# Substitutions in a minibinder against a Liquorilactobacillus DUF4828 protein

The chosen site on this DUF4828 domain-containing protein mixes aspartates and arginines with aromatic and aliphatic side chains, spread over strands and loops. A binder must cover the nonpolar patches while finding partners for the charges it shields from water.

Target sequence: MNISNRYIGKWNFKDDINGRVHILQITKTLNILIDNRELPGKIVHLDEKELLFLDTYGYHLRVDVSEDRPISLFDEADNQVYPVTRCENLGKTEVTKGK

Starting 84-residue binder: MSLYEQLLEVVMARLKRIEVEPTPEILEIVEEFINIIVNAEGNLEEEFMDFISELQYDERRIFRNLLEELKKKFPEEIERKASQ

A model of the two together, with the target as the first chain:
């Protein structure tokens, strides 16, 4: 079982500070980007339930998994847990001309 | 040395310690942060939260705890400015 595959992708979340939607991206090499800007740091723990990242400022990010899918992001710098939802590829839902 | 200059010195030393590149964008954000502290009227914490709400996600991580650190270093200067 490839444990990291469940984390790879793009995920939407809203912060509680200003209600903006952000995009969390985790790459195949497990780099973490938010809003296309890479966070400096390293993965310090990875299993089927969580990915734990430590940034160079000393704050953790933790991605939590339920049913093999990320469901939340804890950001220690904000002391906040953000629900995440998977970003769909933009063209994917276009087929739906309205129905 | 003015309060502005004292705060700038501390902030710039912290950026160097945590290896943040002082790009023009970062320097503008630093100046805005210091001006908020120097010019605050009323609730400094509310003005600070408004400030970080306008930053990019990765940028706000730089400043998140910095206000509390500065309050400890300059308690009378900052507390007096924040109280009205």
């Amino acid at each position: 079982m490839n444990i990291s595959n469940r984390y790879i992708g793009k995920w939407n979340f809203k912060d509680d500070i200003n209600g903006r939607v952000h995009i969390l991206q985790i790459t195949k090499t497990l780099n973490i980007l938010i809003d296309n800007r890479e966070l400096p740091g390293k993965i310090v723990h990875l299993d089927e339930k969580e990915l734990l990242f430590l940034d160079t400022y000393g704050y953790h990010l933790r991605v939590d998994v339920s049913e093999d899918r990320p469901i939340s992001l804890f950001d220690e710098a904000d002391n906040q847990v953000y629900p995440v939802t998977r970003c769909e590829n933009l063209g994917k839902t276009e087929v739906t001309k309205g129905k | 040395m003015s309060l502005y200059e004292q705060l700038l010195e501390v902030v710039m030393a912290r950026l160097k310690r945590i290896e943040v590149e002082p790009t023009p964008e970062i320097l503008e954000i630093v100046e805005e942060f210091i001006n908020i502290i120097v010019n605050a009227e009323g609730n400094l914490e509310e003005e600070f939260m408004d400030f970080i709400s306008e930053l990019q996600y990765d940028e706000r991580r730089i400043f998140r705890n910095l206000l509390e650190e500065l309050k400890k270093k300059f308690p009378e200067e900052i507390e007096r400015k924040a109280s009205q």

All structures and binding outcomes here are predictions from modelled interfaces, not measurements. Each design was compared with its parent, the best design up to that point. Substituted residues always belong to the binder.

## Helix 4 and its approach

The first design carried L55→V, in the loop before helix 4, where leucine grazed target R20. Predicted binding was essentially unchanged, and the parent was kept. Valine made no steady contact, suggesting that the leucine side chain had contributed little.

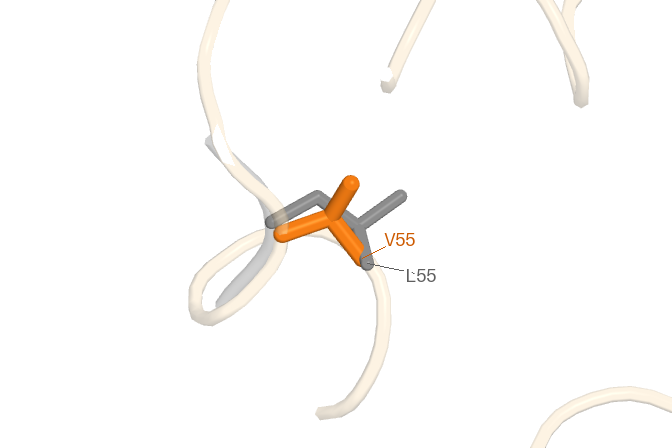
The L55→V site, with no target residue near enough to draw; close-ups show old side chains in gray, new ones in orange and target residues in blue. Throughout, dashed lines are the polar contacts of just the one model drawn; some don't hold up in repeat predictions, and the text doesn't count them.

Next came S53→T/Y57→F/R61→Y. Binder S53 had a backbone hydrogen bond with target N18. Binder Y57 lay against target F13, H22 and I34 and hydrogen-bonded to D75, while binder R61 formed salt bridges with target D55 and D75 and rested on Y57, L61 and A77. This was a far poorer predicted binder, with no reliable pose. Removing both a hydroxyl and a positive charge from around target D75 may have been costly, although no substitution was isolated.

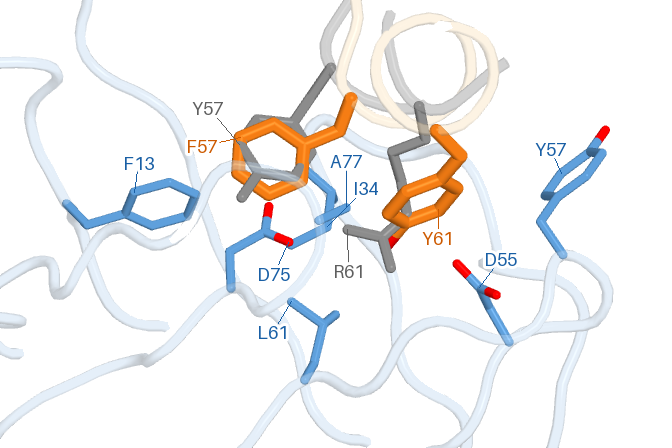
Y57→F and R61→Y with target F13, I34, D55, Y57, L61, D75 and A77.

In E45→S/E54→P/R64→K, neither glutamate had a steady contact, and the arginine had paired with target D78. The combination was predicted to strengthen binding greatly and became the parent. Binder K64 kept the salt bridge, packed against target A77 and hydrogen-bonded to its backbone. Binder P54 brushed target R20, and S45 made no lasting contact. Lysine may have fitted better, proline may have stiffened the loop, and shedding negative charge may have suited an aspartate-rich site, but their shares could not be separated.

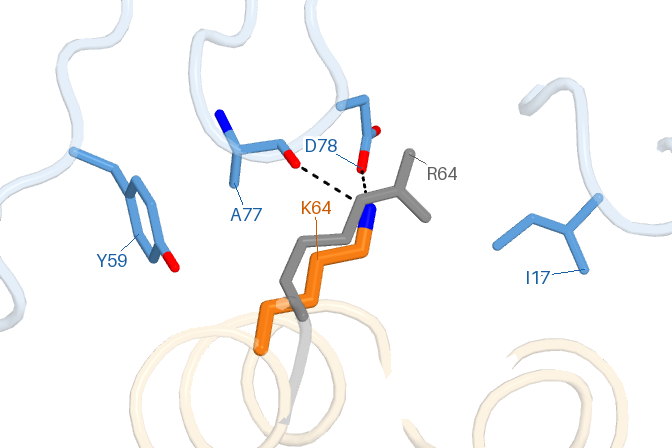
R64→K with target I17, Y59, A77 and D78.

R60→Q replaced an arginine that paired with target D15 and leaned on I17, but also sat near the like-charged target R20. The substitution was predicted to weaken binding sharply, and the complex could not be modelled confidently. The salt bridge was probably worth more than any relief from repulsion.

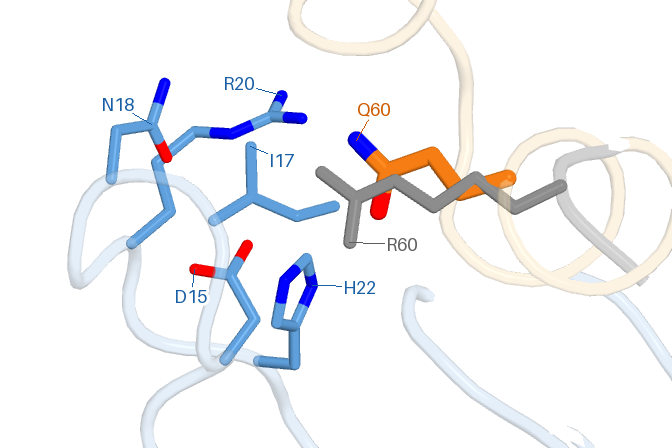
R60→Q with target D15, I17, N18, R20 and H22.

## The loop beside target R20

In the parent, L55 now formed a backbone hydrogen bond with target R20. L55→E gave a much poorer predicted binder that had no dependable pose. A nearby arginine was evidently not enough to make glutamate useful, and the contacts did not explain the loss.

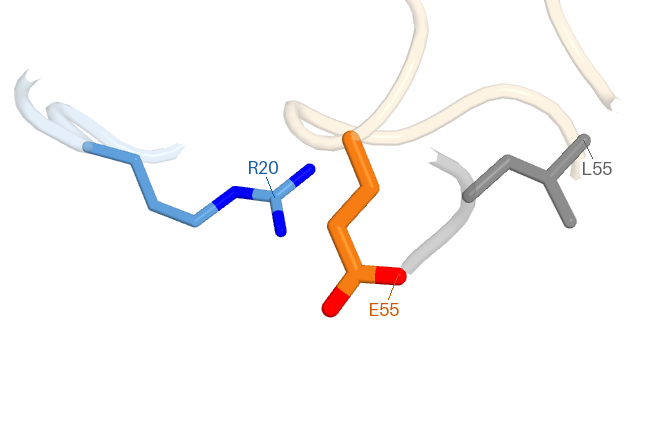
L55→E with target R20, the variant laid onto the earlier design's pose.

L55→F put an aromatic ring at the same backbone-bonded position. It was predicted to weaken binding. Phenylalanine only skimmed target R20, binder R61 lost its packing on target L61 and A77, and binder I18 left target Y57. Since valine had been tolerated, the extra bulk may have shifted the binder's seating.

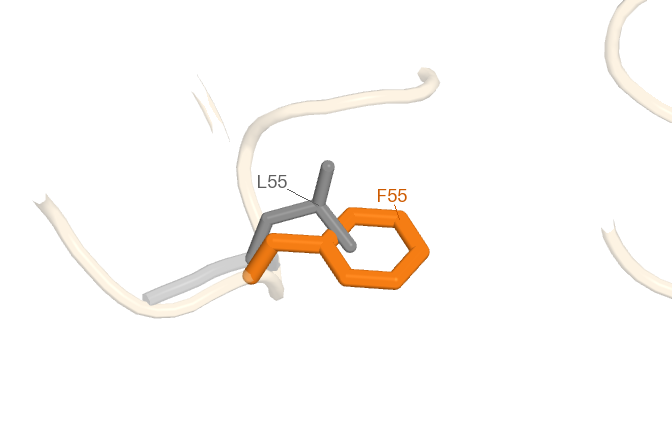
L55→F, with no target residue close enough to be drawn.

## The charged face of helix 4

N65→S shortened a residue that packed against target Y57 and Y59 and made backbone-mediated hydrogen bonds with both. The result was a better predicted binder and was carried forward. Serine retained those contacts, while new hydrogen bonds linked the backbone of binder I18 to target T56, and binder R61 to the backbone of target Y59. The smaller side chain may have let this edge settle closer.

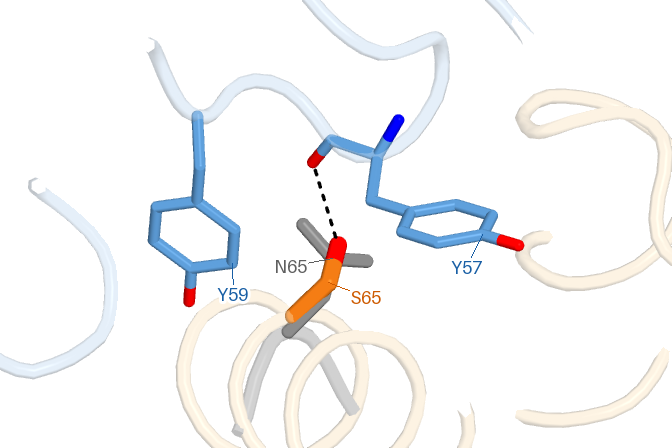
N65→S with target Y57 and Y59.

R61→E reversed the charge of the arginine that bridged target D55 and D75 and lay along Y57, Y59, L61 and A77. Predicted binding weakened drastically, and no credible pose emerged. A carboxylate between these aspartates would be expected to turn attraction into repulsion.

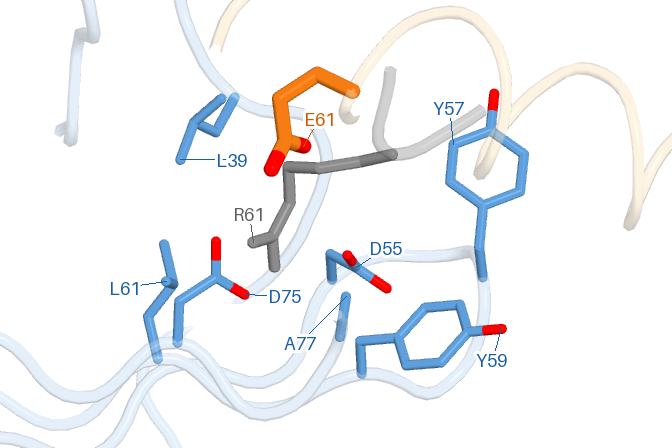
R61→E with target L39, D55, Y57, Y59, L61, D75 and A77.

With R60→Y, an aromatic residue replaced the arginine that engaged target D15 and I17. This design was a far poorer predicted binder. Tyrosine hydrogen-bonded to target D15 and H22 and packed against both and R20, but the salt bridge was gone, as was the hydrogen bond from binder S53 to target N18. As with glutamine, a neutral polar group apparently could not replace the charge.

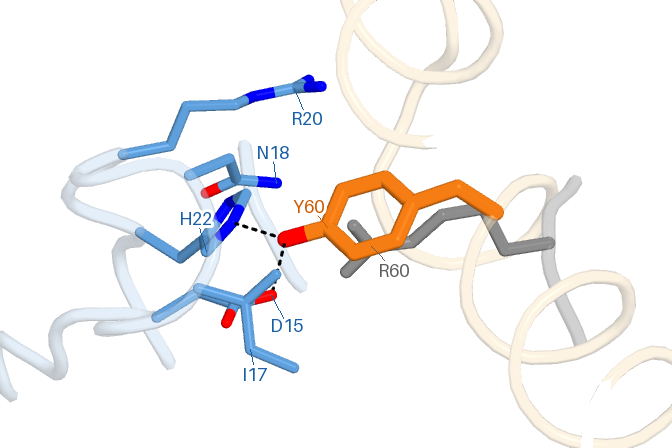
R60→Y with target D15, I17, N18, R20 and H22.

D58→E/R60→L/K64→I altered residues that formed salt bridges with target R37, D15 and D78, respectively. Together they were predicted to weaken binding severely, leaving the pose uncertain. Aliphatic side chains cannot pair with aspartates, which probably mattered, though the longer acid at position 58 might also have contributed.

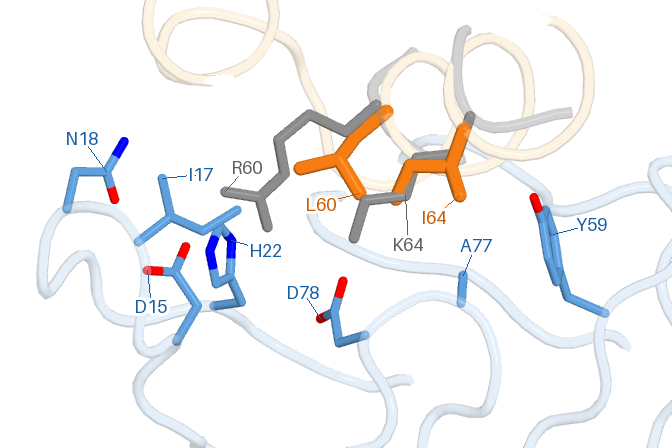
K64→I and R60→L, laid onto the earlier design's pose, with target D15, I17, N18, H22, Y59, A77 and D78.

In Q56→P/R61→E/A82→F, the glutamine had rested on target R37, the arginine had bridged target D55 and D75, and the alanine in helix 5 had no steady contact. A much poorer predicted binder resulted, without a trustworthy pose. R61→E had done as much alone, so little could be learned about the other substitutions.

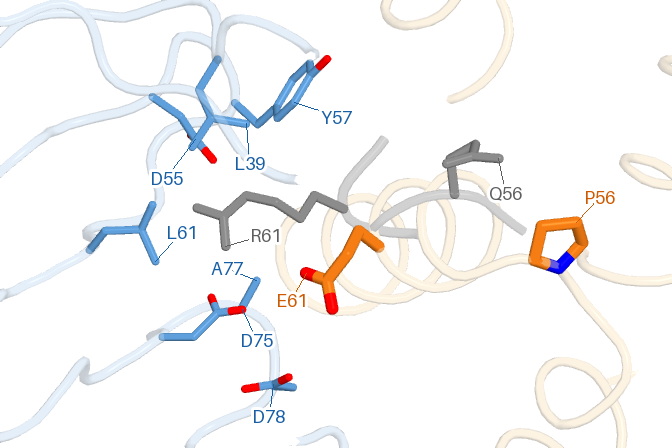
R61→E and Q56→P with target L39, D55, Y57, L61, D75, A77 and D78.

## Around target Y57 and Y59, and across to I17

I18→M changed a helix 1 residue that packed on target Y57 and hydrogen-bonded through its backbone to T56. It was predicted to strengthen binding, and this design became the parent. Methionine preserved both interactions. Binder R14 gained a hydrogen bond to the backbone of target Y57, and binder E19 came to rest on target T56. A flexible, unbranched side chain may have fitted the tyrosine more easily, drawing its neighbours in.

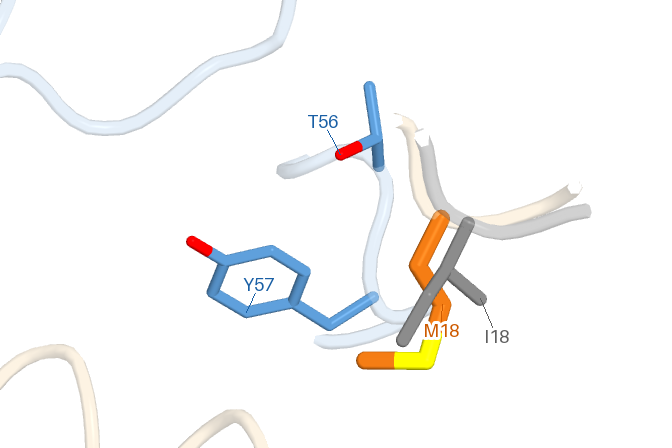
I18→M with target T56 and Y57.

The next design was I52→V/R61→K/I62→F. Binder I52 had only brushed target I17, binder R61 had bridged target D55 and D75, and binder I62 had packed on target Y57. The set was predicted to weaken binding greatly. Lysine paired with target D55 but not D75, phenylalanine stayed on target Y57, and valine had no steady contact. Binder R14, M18 and E19 also lost contacts. Lysine may have been unable to span the aspartates, or phenylalanine may have crowded helix 1.

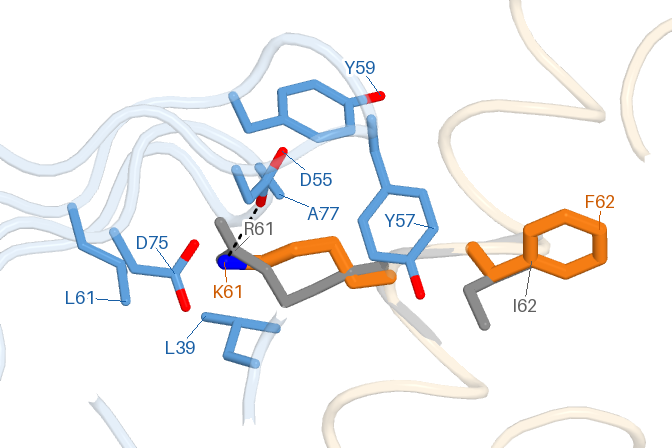
R61→K and I62→F with target L39, D55, Y57, Y59, L61, D75 and A77.

E68→W enlarged a residue in marginal contact with target Y59. It was neither a clearly better nor a clearly poorer predicted binder, so the parent stayed. Tryptophan found no lasting partner, suggesting that this position lay outside the useful interface.

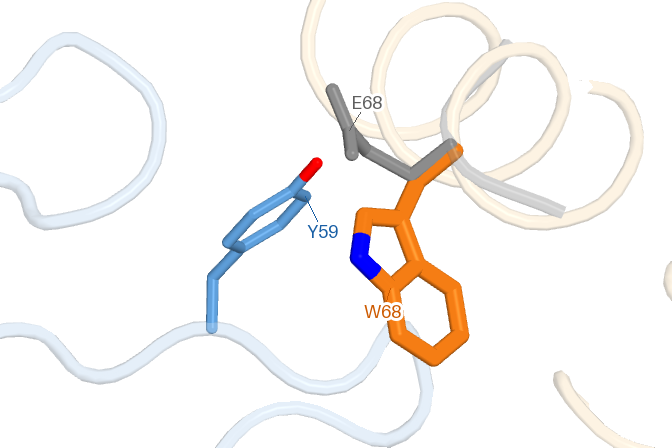
E68→W with target Y59.

K64→A truncated the lysine that paired with target D78, packed on Y59 and A77, and hydrogen-bonded to the A77 backbone. Binding was predicted to weaken. Alanine still engaged target Y59 but reached neither A77 nor D78, and binder Y57 lost a hydrogen bond to target D78. Both length and charge therefore seemed useful here.

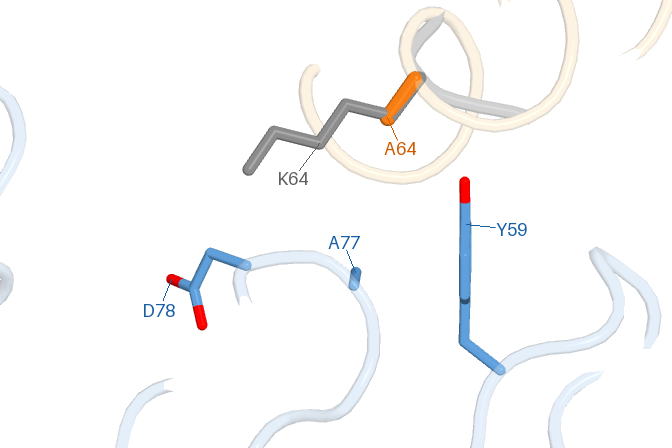
K64→A with target Y59, A77 and D78.

In E19→I/I52→T/R60→H, the glutamate had packed on target T56, the isoleucine had grazed target I17, and the arginine had held target D15 and I17. This was a poorer predicted binder. Binder I19 remained on target T56, threonine made no steady contact, and histidine merely brushed target I17. The missing salt bridge to target D15 was a likely cause, consistent with the other replacements of R60, although it was not isolated here.

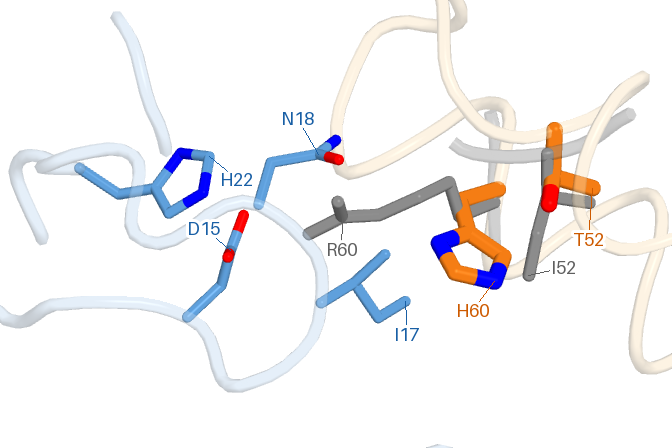
R60→H and I52→T with target D15, I17, N18 and H22.

## What this target wants from a binder

The best design carried I18→M/E45→S/E54→P/R64→K/N65→S. It was a far better predicted binder than the starting design, with a confidently modelled interface.

Final sequence: MSLYEQLLEVVMARLKRMEVEPTPEILEIVEEFINIIVNAEGNLSEEFMDFISPLQYDERRIFKSLLEELKKKFPEEIERKASQ

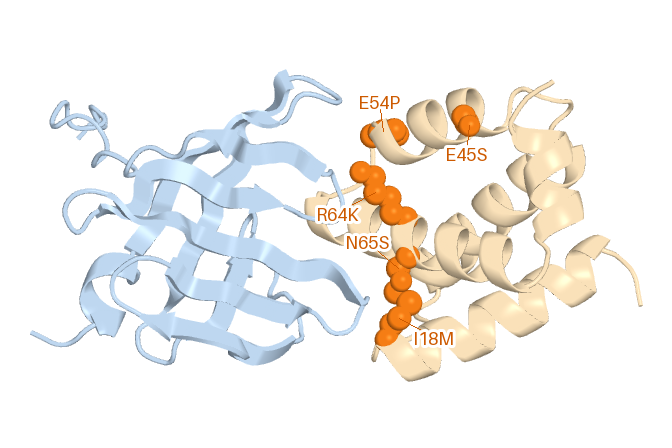
The final complex, with the target in pale blue, the binder in pale orange and side chains that differ from the start as orange spheres.

The predictions favor a helix 4 that presents long, positive side chains to the target's aspartates: arginine at binder position 60 for D15, arginine at 61 for D55 and D75, and lysine at 64 for D78 and the A77 backbone. Binder Y57 supplied a ring for target F13, H22 and I34 and a hydroxyl for nearby aspartates, while binder D58 and E59 paired with target R37. These three were retained, but never varied alone.

Around target Y57 and Y59, the models favor a flexible nonpolar residue at binder position 18 and a small polar one at 65. They disfavor removing the positive charge at 60 or 64, reversing it at 61, and placing glutamate or phenylalanine at 55. Added bulk at 68 brought no predicted benefit.